Side-chain preferences of a nanobody against F(420)H(2) dehydrogenase subunit O

A glutamate on a beta strand lies at the centre of the site considered here, on archaeal F(420)H(2) dehydrogenase subunit O. It is flanked by an acidic helix and by another strand rich in carboxylates. All structures described below are models, and each effect on binding comes from calculation, not measurement.

The target sequence is: MADCDLCGVGRPTLCPLKVHVQRFYSAYPKGMWMNLCEECTEATHDSFQLNSEKSGNKCQLCGKKGEQLYAVEIRIPDFSEPYYKEDERALCADCLQAGEDAYNRRQKEKAEEHEH

The starting nanobody sequence is: QLQLVESGGGLVQAGGSLRLSCTASGSMKKMGWFRQGPGKEREFVASISRSGRYIYYVDSVKGRFTISRDNAKNTLYLQMNSLKSEDTAVYYCAASDVVDSRDFPHWGKGTRVTVSS

Predicted starting complex, target first:
């Protein structure tokens, strides 16, 4: 069991995606594997459709700076009722696309499960 | 200087339906509906995140009311079905530029809904 790389919460289902981390580009020219939970994968898909620009310093997956960023709505556990707080993460276009690709792979997996 | 303009209120018989709209002069992150019945304090009805992914309702309206938004039109909706006399209130559109806000700094003037027995 590993934590989601976007929301930081430990989840039973993780959707892998490949991310081009700026400081490791020479060592990993094809990108590095990271994980999103199913909820964050769906949220990234929603953001991909919505194209909601967000101000920010760097992409919260790959660390790239100086890029246009997009908001991804997330929910994390909280001690106060309703026991969740809403938050946003900022992703660059490349990471948003990688999340969309992970979403599409997950939907294909779910369709295969229903064939049986 | 955000402006919020509600519409769609009116008189309806119990069991009927109404659809409220609220047009905003700009894009907001969180939007919601509140209501104030005769002689009562203003109460939360529903809220929706910018993407529509996170939606919350007060228990008394769950299953009867549906909140939605159209970001291209900066418009918030409340579909109210199976209306009851206790739903009689002035309904207020509210908005915040903060994602996890319990306080909404922007409010409309309200639209009156009267549900007759």
């Amino acid at each position: 069991m590993a934590d989601c790389d976007l929301c930081g919460v430990g989840r039973p289902t993780l959707c892998p995606l490949k991310v081009h981390v700026q400081r490791f580009y020479s060592a990993y020219p094809k990108g590095m594997w990271m994980n999103l939970c199913e909820e964050c994968t769906e949220a990234t898909h929603d953001s991909f459709q919505l194209n909601s620009e967000k101000s920010g310093n760097k992409c919260q997956l790959c660390g790239k700076k100086g890029e246009q960023l997009y908001a991804v709505e997330i929910r994390i556990p909280d001690f106060s009722e309703p026991y969740y707080k809403e938050d946003e993460r900022a992703l660059c276009a490349d990471c948003l696309q990688a999340g969309e690709d992970a979403y599409n792979r997950r939907q294909k997996e779910k369709a295969e499960e229903h064939e049986h | 200087q955000l402006q919020l303009v509600e519409s769609g209120g009116g008189l309806v018989q119990a069991g009927g339906s109404l659809r409220l709209s609220c047009t905003a002069s700009g894009s907001m992150k969180k939007m919601g509906w509140f209501r104030q019945g005769p002689g009562k304090e203003r109460e939360f009805v529903a809220s929706i995140s910018r993407s529509g992914r996170y939606i919350y309702y007060v228990d008394s309206v769950k299953g009867r009311f549906t909140i939605s938004r159209d970001n291209a039109k900066n418009t918030l909706y409340l579909q109210m079905n199976s209306l009851k006399s206790e739903d009689t209130a002035v309904y207020y559109c509210a908005a915040s530029d903060v994602v996890d806000s319990r306080d909404f700094p922007h409010w409309g003037k309200g639209t009156r809904v009267t549900v007759s027995s």

Both chains are numbered sequentially, without an antibody scheme, making the central glutamate Glu73. In the starting model, binder Ser49, Arg50 and Ser51 hydrogen bond to it. Binder Arg53 meets the helix, Tyr54 lies along the central strand, and Lys29, Lys30, Val99 and Asp100 face target Lys85 to Glu88. Each variant is built on, and compared with, the best design so far, called the template.

Changing arginine 53 to lysine reduces predicted affinity for the target. The arginine lies against target Glu42 and Ala43 and forms salt bridges with Glu42 and Asp46, whereas the lysine variant cannot be placed reliably. Since the charge is retained, the reach and broad hydrogen-bonding edge of the guanidinium group probably matter.

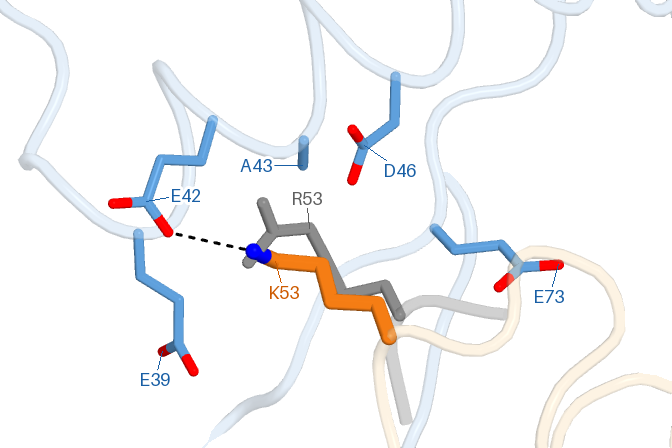
Binder arginine 53 to lysine beside target Glu42, Ala43 and Asp46, with the old side chain gray, the new one orange and target residues blue. In every panel, a dashed line is a polar contact in that particular model; a bond that most other predictions lack is treated as absent in the text.

Set against the template, the variant combining serine 49 to aspartate with tyrosine 56 to phenylalanine ranks lower for predicted binding. Binder Ser49 hydrogen bonds to target Glu73, while Tyr56 only grazes target Arg75 and Glu86. The variant has no dependable model. A carboxylate beside Glu73 could be repelled, but the effects of the two replacements cannot be separated.

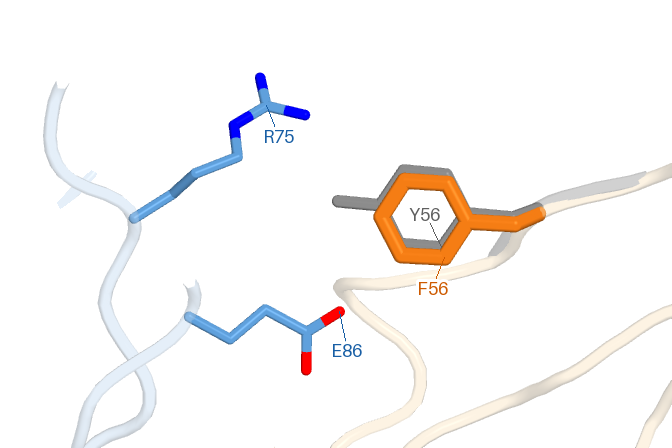
Binder tyrosine 56 to phenylalanine near target Arg75 and Glu86, with the variant overlaid on the template's pose.

The pairing of tyrosine 54 to histidine with aspartate 100 to histidine is computed to be unfavorable. Binder Tyr54 hydrogen bonds to target Glu39 and covers Glu73, Ile74 and Arg75, and binder Asp100 rests on target Lys85 and Glu86. Where the histidines would sit is uncertain. A smaller, more polar ring may cover the strand less well, although either change could be responsible.

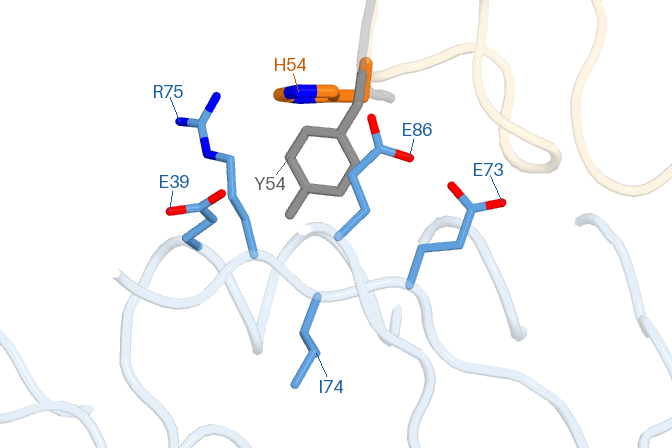
Binder tyrosine 54 to histidine, superimposed on the template's pose near target Glu39, Glu73, Ile74 and Arg75.

Once serine 51 to leucine and tyrosine 54 to phenylalanine are introduced, the nanobody is predicted to bind more tightly. Leu51 gives up the serine's side-chain hydrogen bond to target Glu73, keeps the backbone one, and touches target Ser47, Ser52, Ala71 and Glu73. Phe54 loses the bond to target Glu39 but stays on the strand and also reaches Glu86. Elsewhere, binder Arg53 shifts its packing from target Glu42 to Asp46, gaining a salt bridge with Glu39 and a backbone hydrogen bond to Glu73, while binder Lys29 and Lys30 lose their salt bridges. Nonpolar groups plausibly suit the carbon-rich parts of this surface, though neither replacement can be credited alone. Both pass into the template.

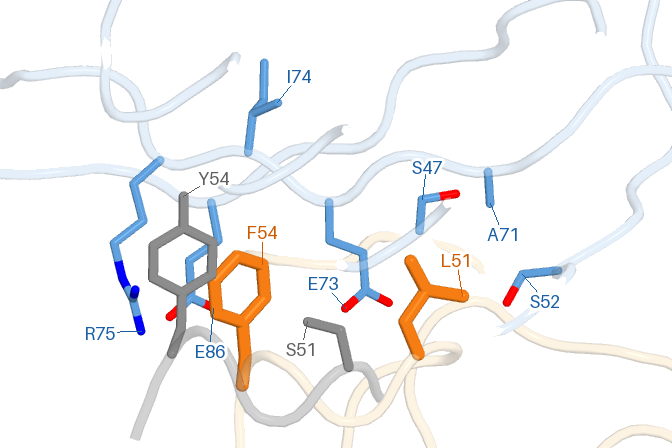
Binder serine 51 to leucine and tyrosine 54 to phenylalanine among target Ser47, Ser52, Ala71, Glu73, Ile74, Arg75 and Glu86.

The double replacement of tyrosine 56 to lysine and valine 99 to leucine enhances modelled affinity. In the current template, Tyr56 hydrogen bonds to target Tyr84 and Glu86 and leans on the latter; Lys56 exchanges these contacts for a salt bridge with Glu86. Leu99 meets target Glu86 and Asp87, as the valine does. The new charge pair is an attractive explanation, but a better fit of leucine is not excluded. Both replacements are carried forward.

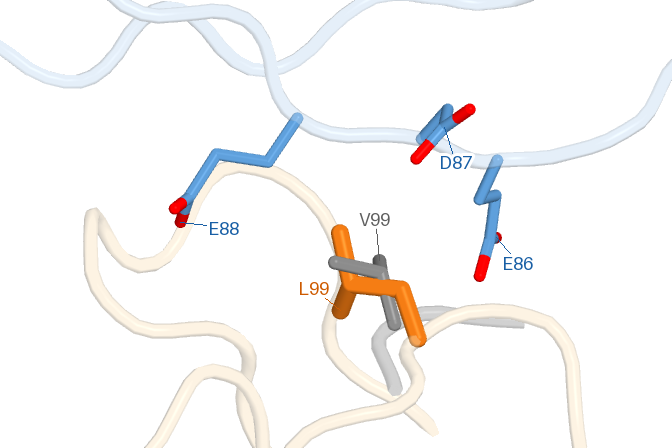
Binder valine 99 to leucine beside target Glu86, Asp87 and Glu88.

Compared with this new template, the phenylalanine 54 to tyrosine variant ranks far lower for predicted binding. The phenyl ring lies across target Glu73, Ile74, Arg75 and Glu86, and adding a hydroxyl leaves no trustworthy complex. Tyrosine is accommodated in the starting design, so its cost may depend on the neighboring replacements, which perhaps leave the hydroxyl without room or a partner.

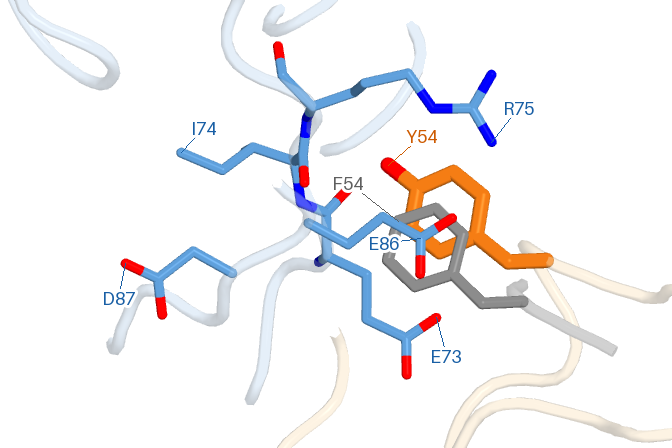
Binder phenylalanine 54 to tyrosine near target Glu73, Ile74, Arg75 and Glu86.

Glycine 52 to alanine together with arginine 53 to tyrosine is strongly unfavorable in the calculation. Binder Gly52 makes only glancing contact with target Glu73, but Arg53 bridges to target Glu39 and Asp46 and hydrogen bonds to the backbone of Glu73. The variant's position is unresolved. Tyrosine cannot supply those salt bridges, and alanine may also restrict a loop conformation open to glycine.

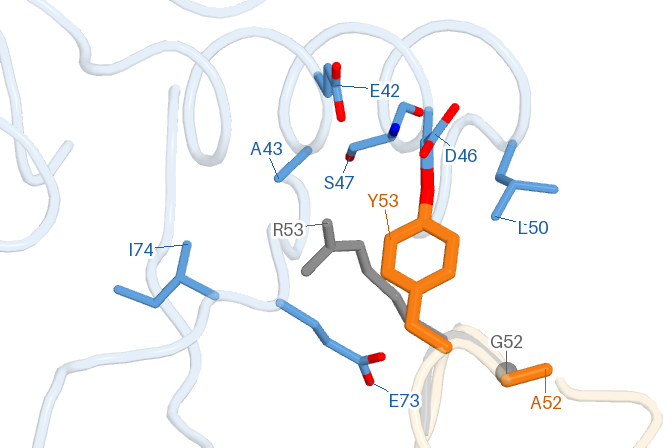
Binder glycine 52 to alanine and arginine 53 to tyrosine near target Glu42, Ala43, Asp46 and Glu73.

With leucine 51 to serine and lysine 56 to arginine, the nanobody is expected to become a much weaker binder. Ser51 recovers its side-chain hydrogen bond to target Glu73 but loses the leucine's nonpolar contacts. Arg56 preserves the salt bridge with target Glu86, while binder Arg53 loses its bridge to target Glu39. Polarity at position 51 is the likelier cause, although this variant does not isolate it.

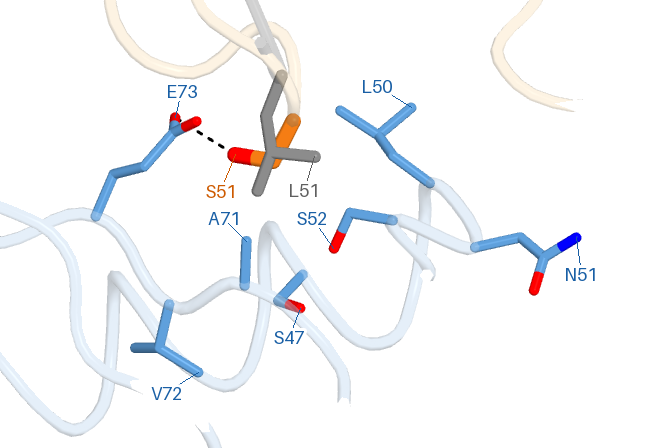
Binder leucine 51 to serine among target Ser47, Ser52, Ala71 and Glu73.

Changing leucine 51 to aspartate greatly reduces predicted affinity. The leucine sits among target Ser47, Ser52, Ala71 and Glu73, and no convincing arrangement emerges for the aspartate. A negative charge here would probably be partly stripped of water and repelled by Glu73.

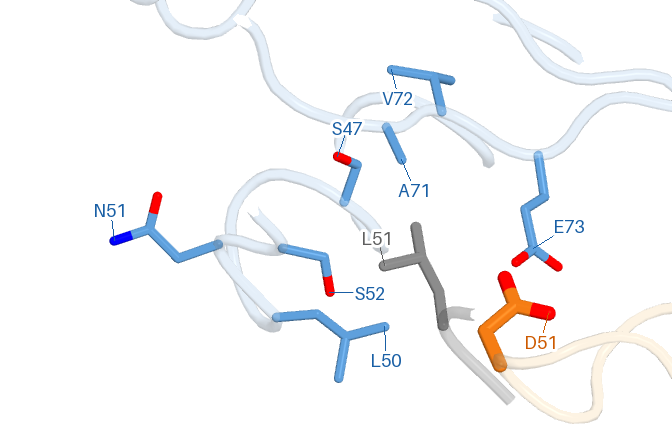
Binder leucine 51 to aspartate near target Ser47, Ser52, Ala71 and Glu73.

Relative to the template, the variant carrying leucine 51 to glutamine and phenylalanine 54 to histidine ranks much lower for computed binding. Gln51 touches target Ser47, Leu50 and Glu73 and hydrogen bonds to the backbone of Ala71 and Glu73. His54 bonds to the backbone of target Ile74 but no longer packs against Ile74 or Arg75. Binder Arg53 gains hydrogen bonds as well, yet binder Arg50 loses a salt bridge with target Glu88, binder Lys29 and Leu99 lose packing, and Lys29 approaches the like charge of target Lys54. The added hydrogen bonds apparently fail to repay these losses and the cost of removing polar groups from water.

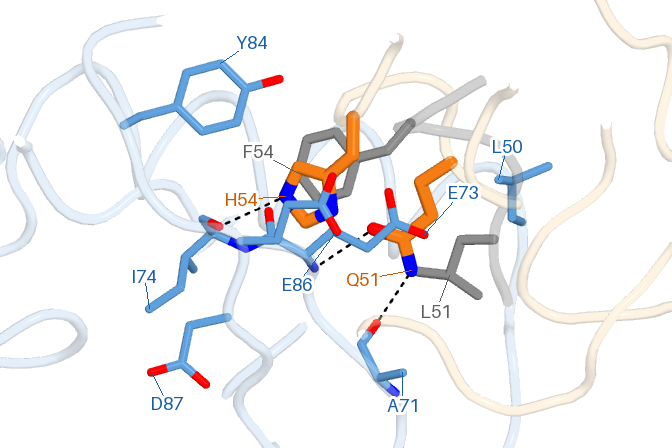
Binder leucine 51 to glutamine and phenylalanine 54 to histidine with target Leu50, Ala71, Glu73, Ile74 and Glu86.

The combination of arginine 53 to threonine and phenylalanine 54 to asparagine is predicted to be highly unfavorable. No reliable complex is obtained. Threonine lacks the length and charge to pair with target Glu39 and Asp46, and asparagine has no ring to lay over target Glu73, Ile74 and Arg75, so both may contribute.

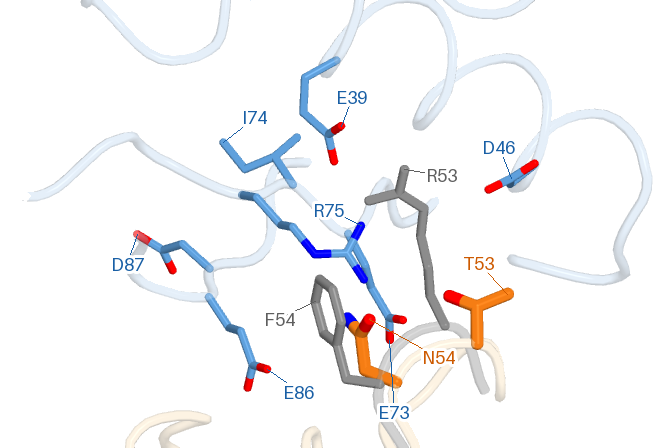
Binder arginine 53 to threonine and phenylalanine 54 to asparagine, overlaid on the template's pose near target Glu39, Asp46, Glu73 and Arg75.

After phenylalanine 54 to isoleucine and leucine 99 to methionine are introduced, modelled binding becomes far weaker. In the template, Phe54 spans the central strand and target Glu86, while Leu99 rests on target Glu86 and Asp87. The new contacts cannot be assigned. Both replacements remain hydrophobic, which suggests a problem of shape at one or both positions.

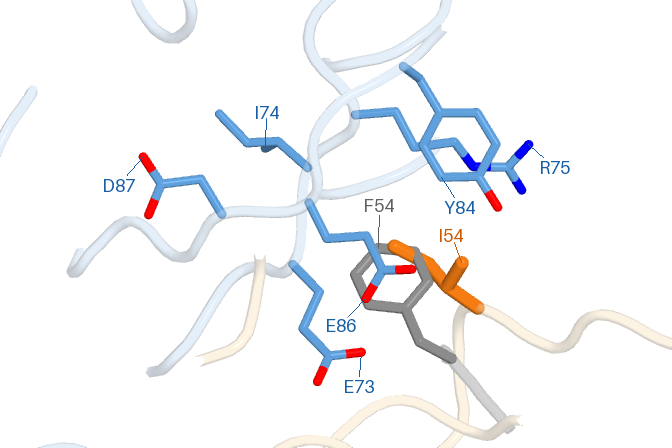
Binder phenylalanine 54 to isoleucine near target Glu73, Ile74, Arg75, Tyr84 and Glu86.

On its own, phenylalanine 54 to isoleucine sharply reduces predicted affinity. The complex is again poorly defined, so this replacement is damaging even without the methionine. A branched aliphatic side chain probably cannot reproduce the flat face that phenylalanine presents to target Glu73, Ile74, Arg75 and Glu86.

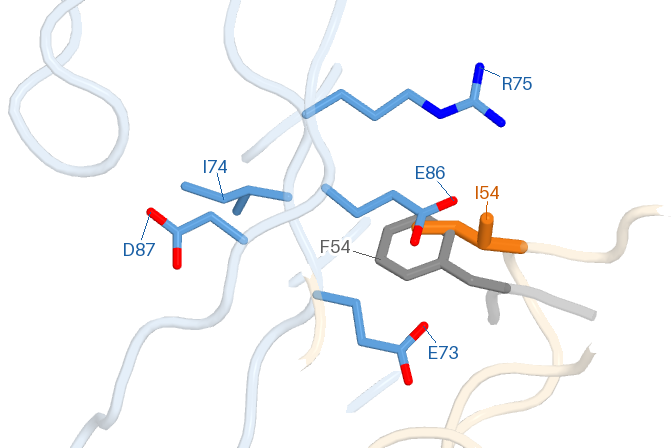
Binder phenylalanine 54 to isoleucine beside target Glu73, Ile74, Arg75, Glu86 and Asp87.

Judged against the template, the leucine 51 to asparagine variant ranks far lower for expected binding. Asn51 retains the backbone bond to target Glu73, touches Leu50, and adds hydrogen bonds to Ser52 and the backbone of Ala71. Packing against target Ser47, Ser52 and Ala71 is lost, and binder Lys29 moves close to target Lys54. This single change suggests that position 51 disfavors a polar group even when it finds partners.

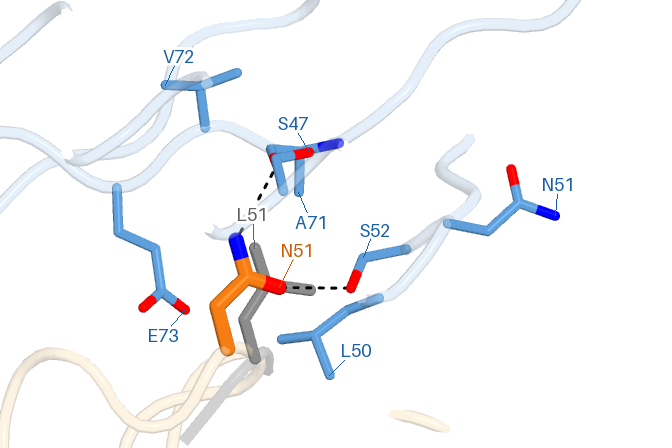
Binder leucine 51 to asparagine among target Leu50, Ser52, Ala71 and Glu73.

Serine 49 to lysine with glycine 52 to aspartate is computed to be very unfavorable. Both original residues are small and adjoin target Glu73, the serine through a hydrogen bond. The variant cannot be positioned with any certainty. Lysine may be too long despite its complementary charge, and aspartate may strain the loop or repel the glutamate.

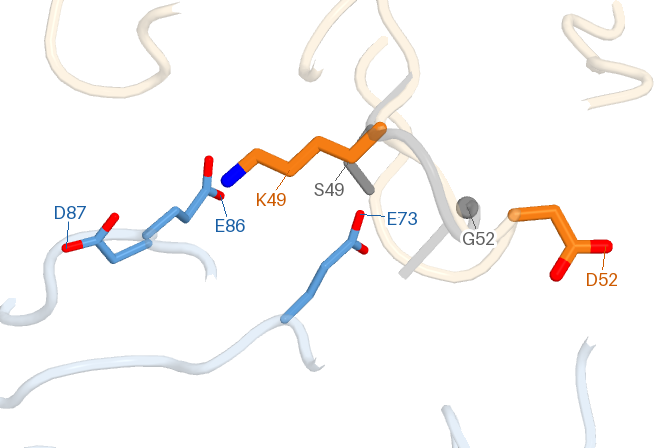
Binder serine 49 to lysine and glycine 52 to aspartate, superimposed on the template's pose near target Glu73, Glu86 and Asp87.

Once leucine 51 to alanine is introduced, the nanobody is predicted to be a tighter binder. Ala51 keeps the backbone hydrogen bond and packing with target Glu73 but relinquishes Ser47, Ser52 and Ala71, while binder Asp100 gains a hydrogen bond to the backbone of target Glu86. The local contacts do not explain the gain. Possibly a methyl group preserves nonpolar character while letting the binder settle more comfortably. The replacement is kept.

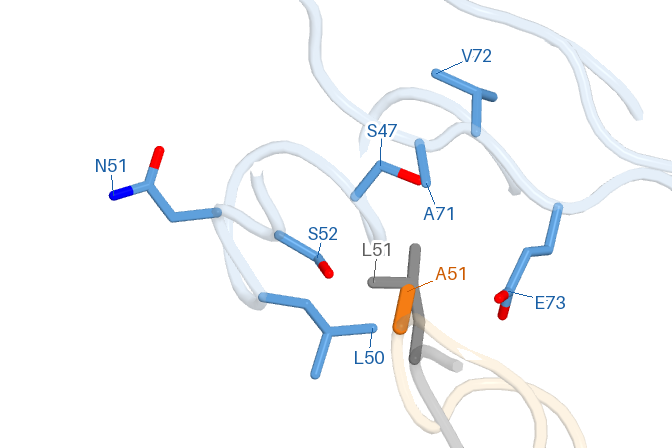
Binder leucine 51 to alanine among target Ser47, Ser52, Ala71 and Glu73.

This variant is the best of the series and ranks far above the start for predicted binding, with moderate confidence in its modelled interface. It differs from the start by Ala51, Phe54, Lys56 and Leu99.

Its sequence is: QLQLVESGGGLVQAGGSLRLSCTASGSMKKMGWFRQGPGKEREFVASISRAGRFIKYVDSVKGRFTISRDNAKNTLYLQMNSLKSEDTAVYYCAASDVLDSRDFPHWGKGTRVTVSS

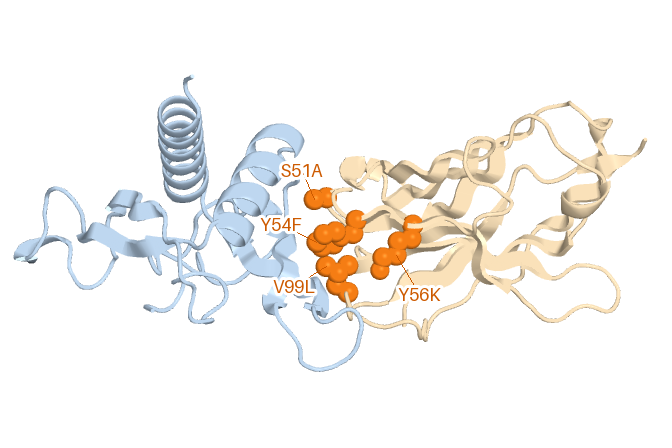
The whole final complex, with the target pale blue, the binder pale orange and the side chains that differ from the start as orange spheres.

The predictions favor a binder that holds target Glu73 through the hydroxyl of Ser49 and the backbone of binder residues 50, 51 and 53. Position 51 does best with a small nonpolar side chain, alanine ahead of leucine. Position 53 calls for arginine to span target Glu39 and Asp46, and position 54 for a plain phenyl ring over the central strand. Around this core, binder Lys56 and Arg50 pair with target Glu86 and Glu88, respectively, and binder Leu99 and Asp100 lie along target Lys85 to Asp87, although their individual contributions are not isolated.

The same predictions argue against polar or acidic side chains at binder position 51, lysine at 53, and tyrosine or isoleucine at 54. On the weaker evidence of paired replacements, they also discourage small polar residues at 54 and added bulk or charge at 49 and 52. Acidic as the site is, it appears to reward well-placed positive charges around closely fitting nonpolar groups more than additional side-chain hydrogen bonds.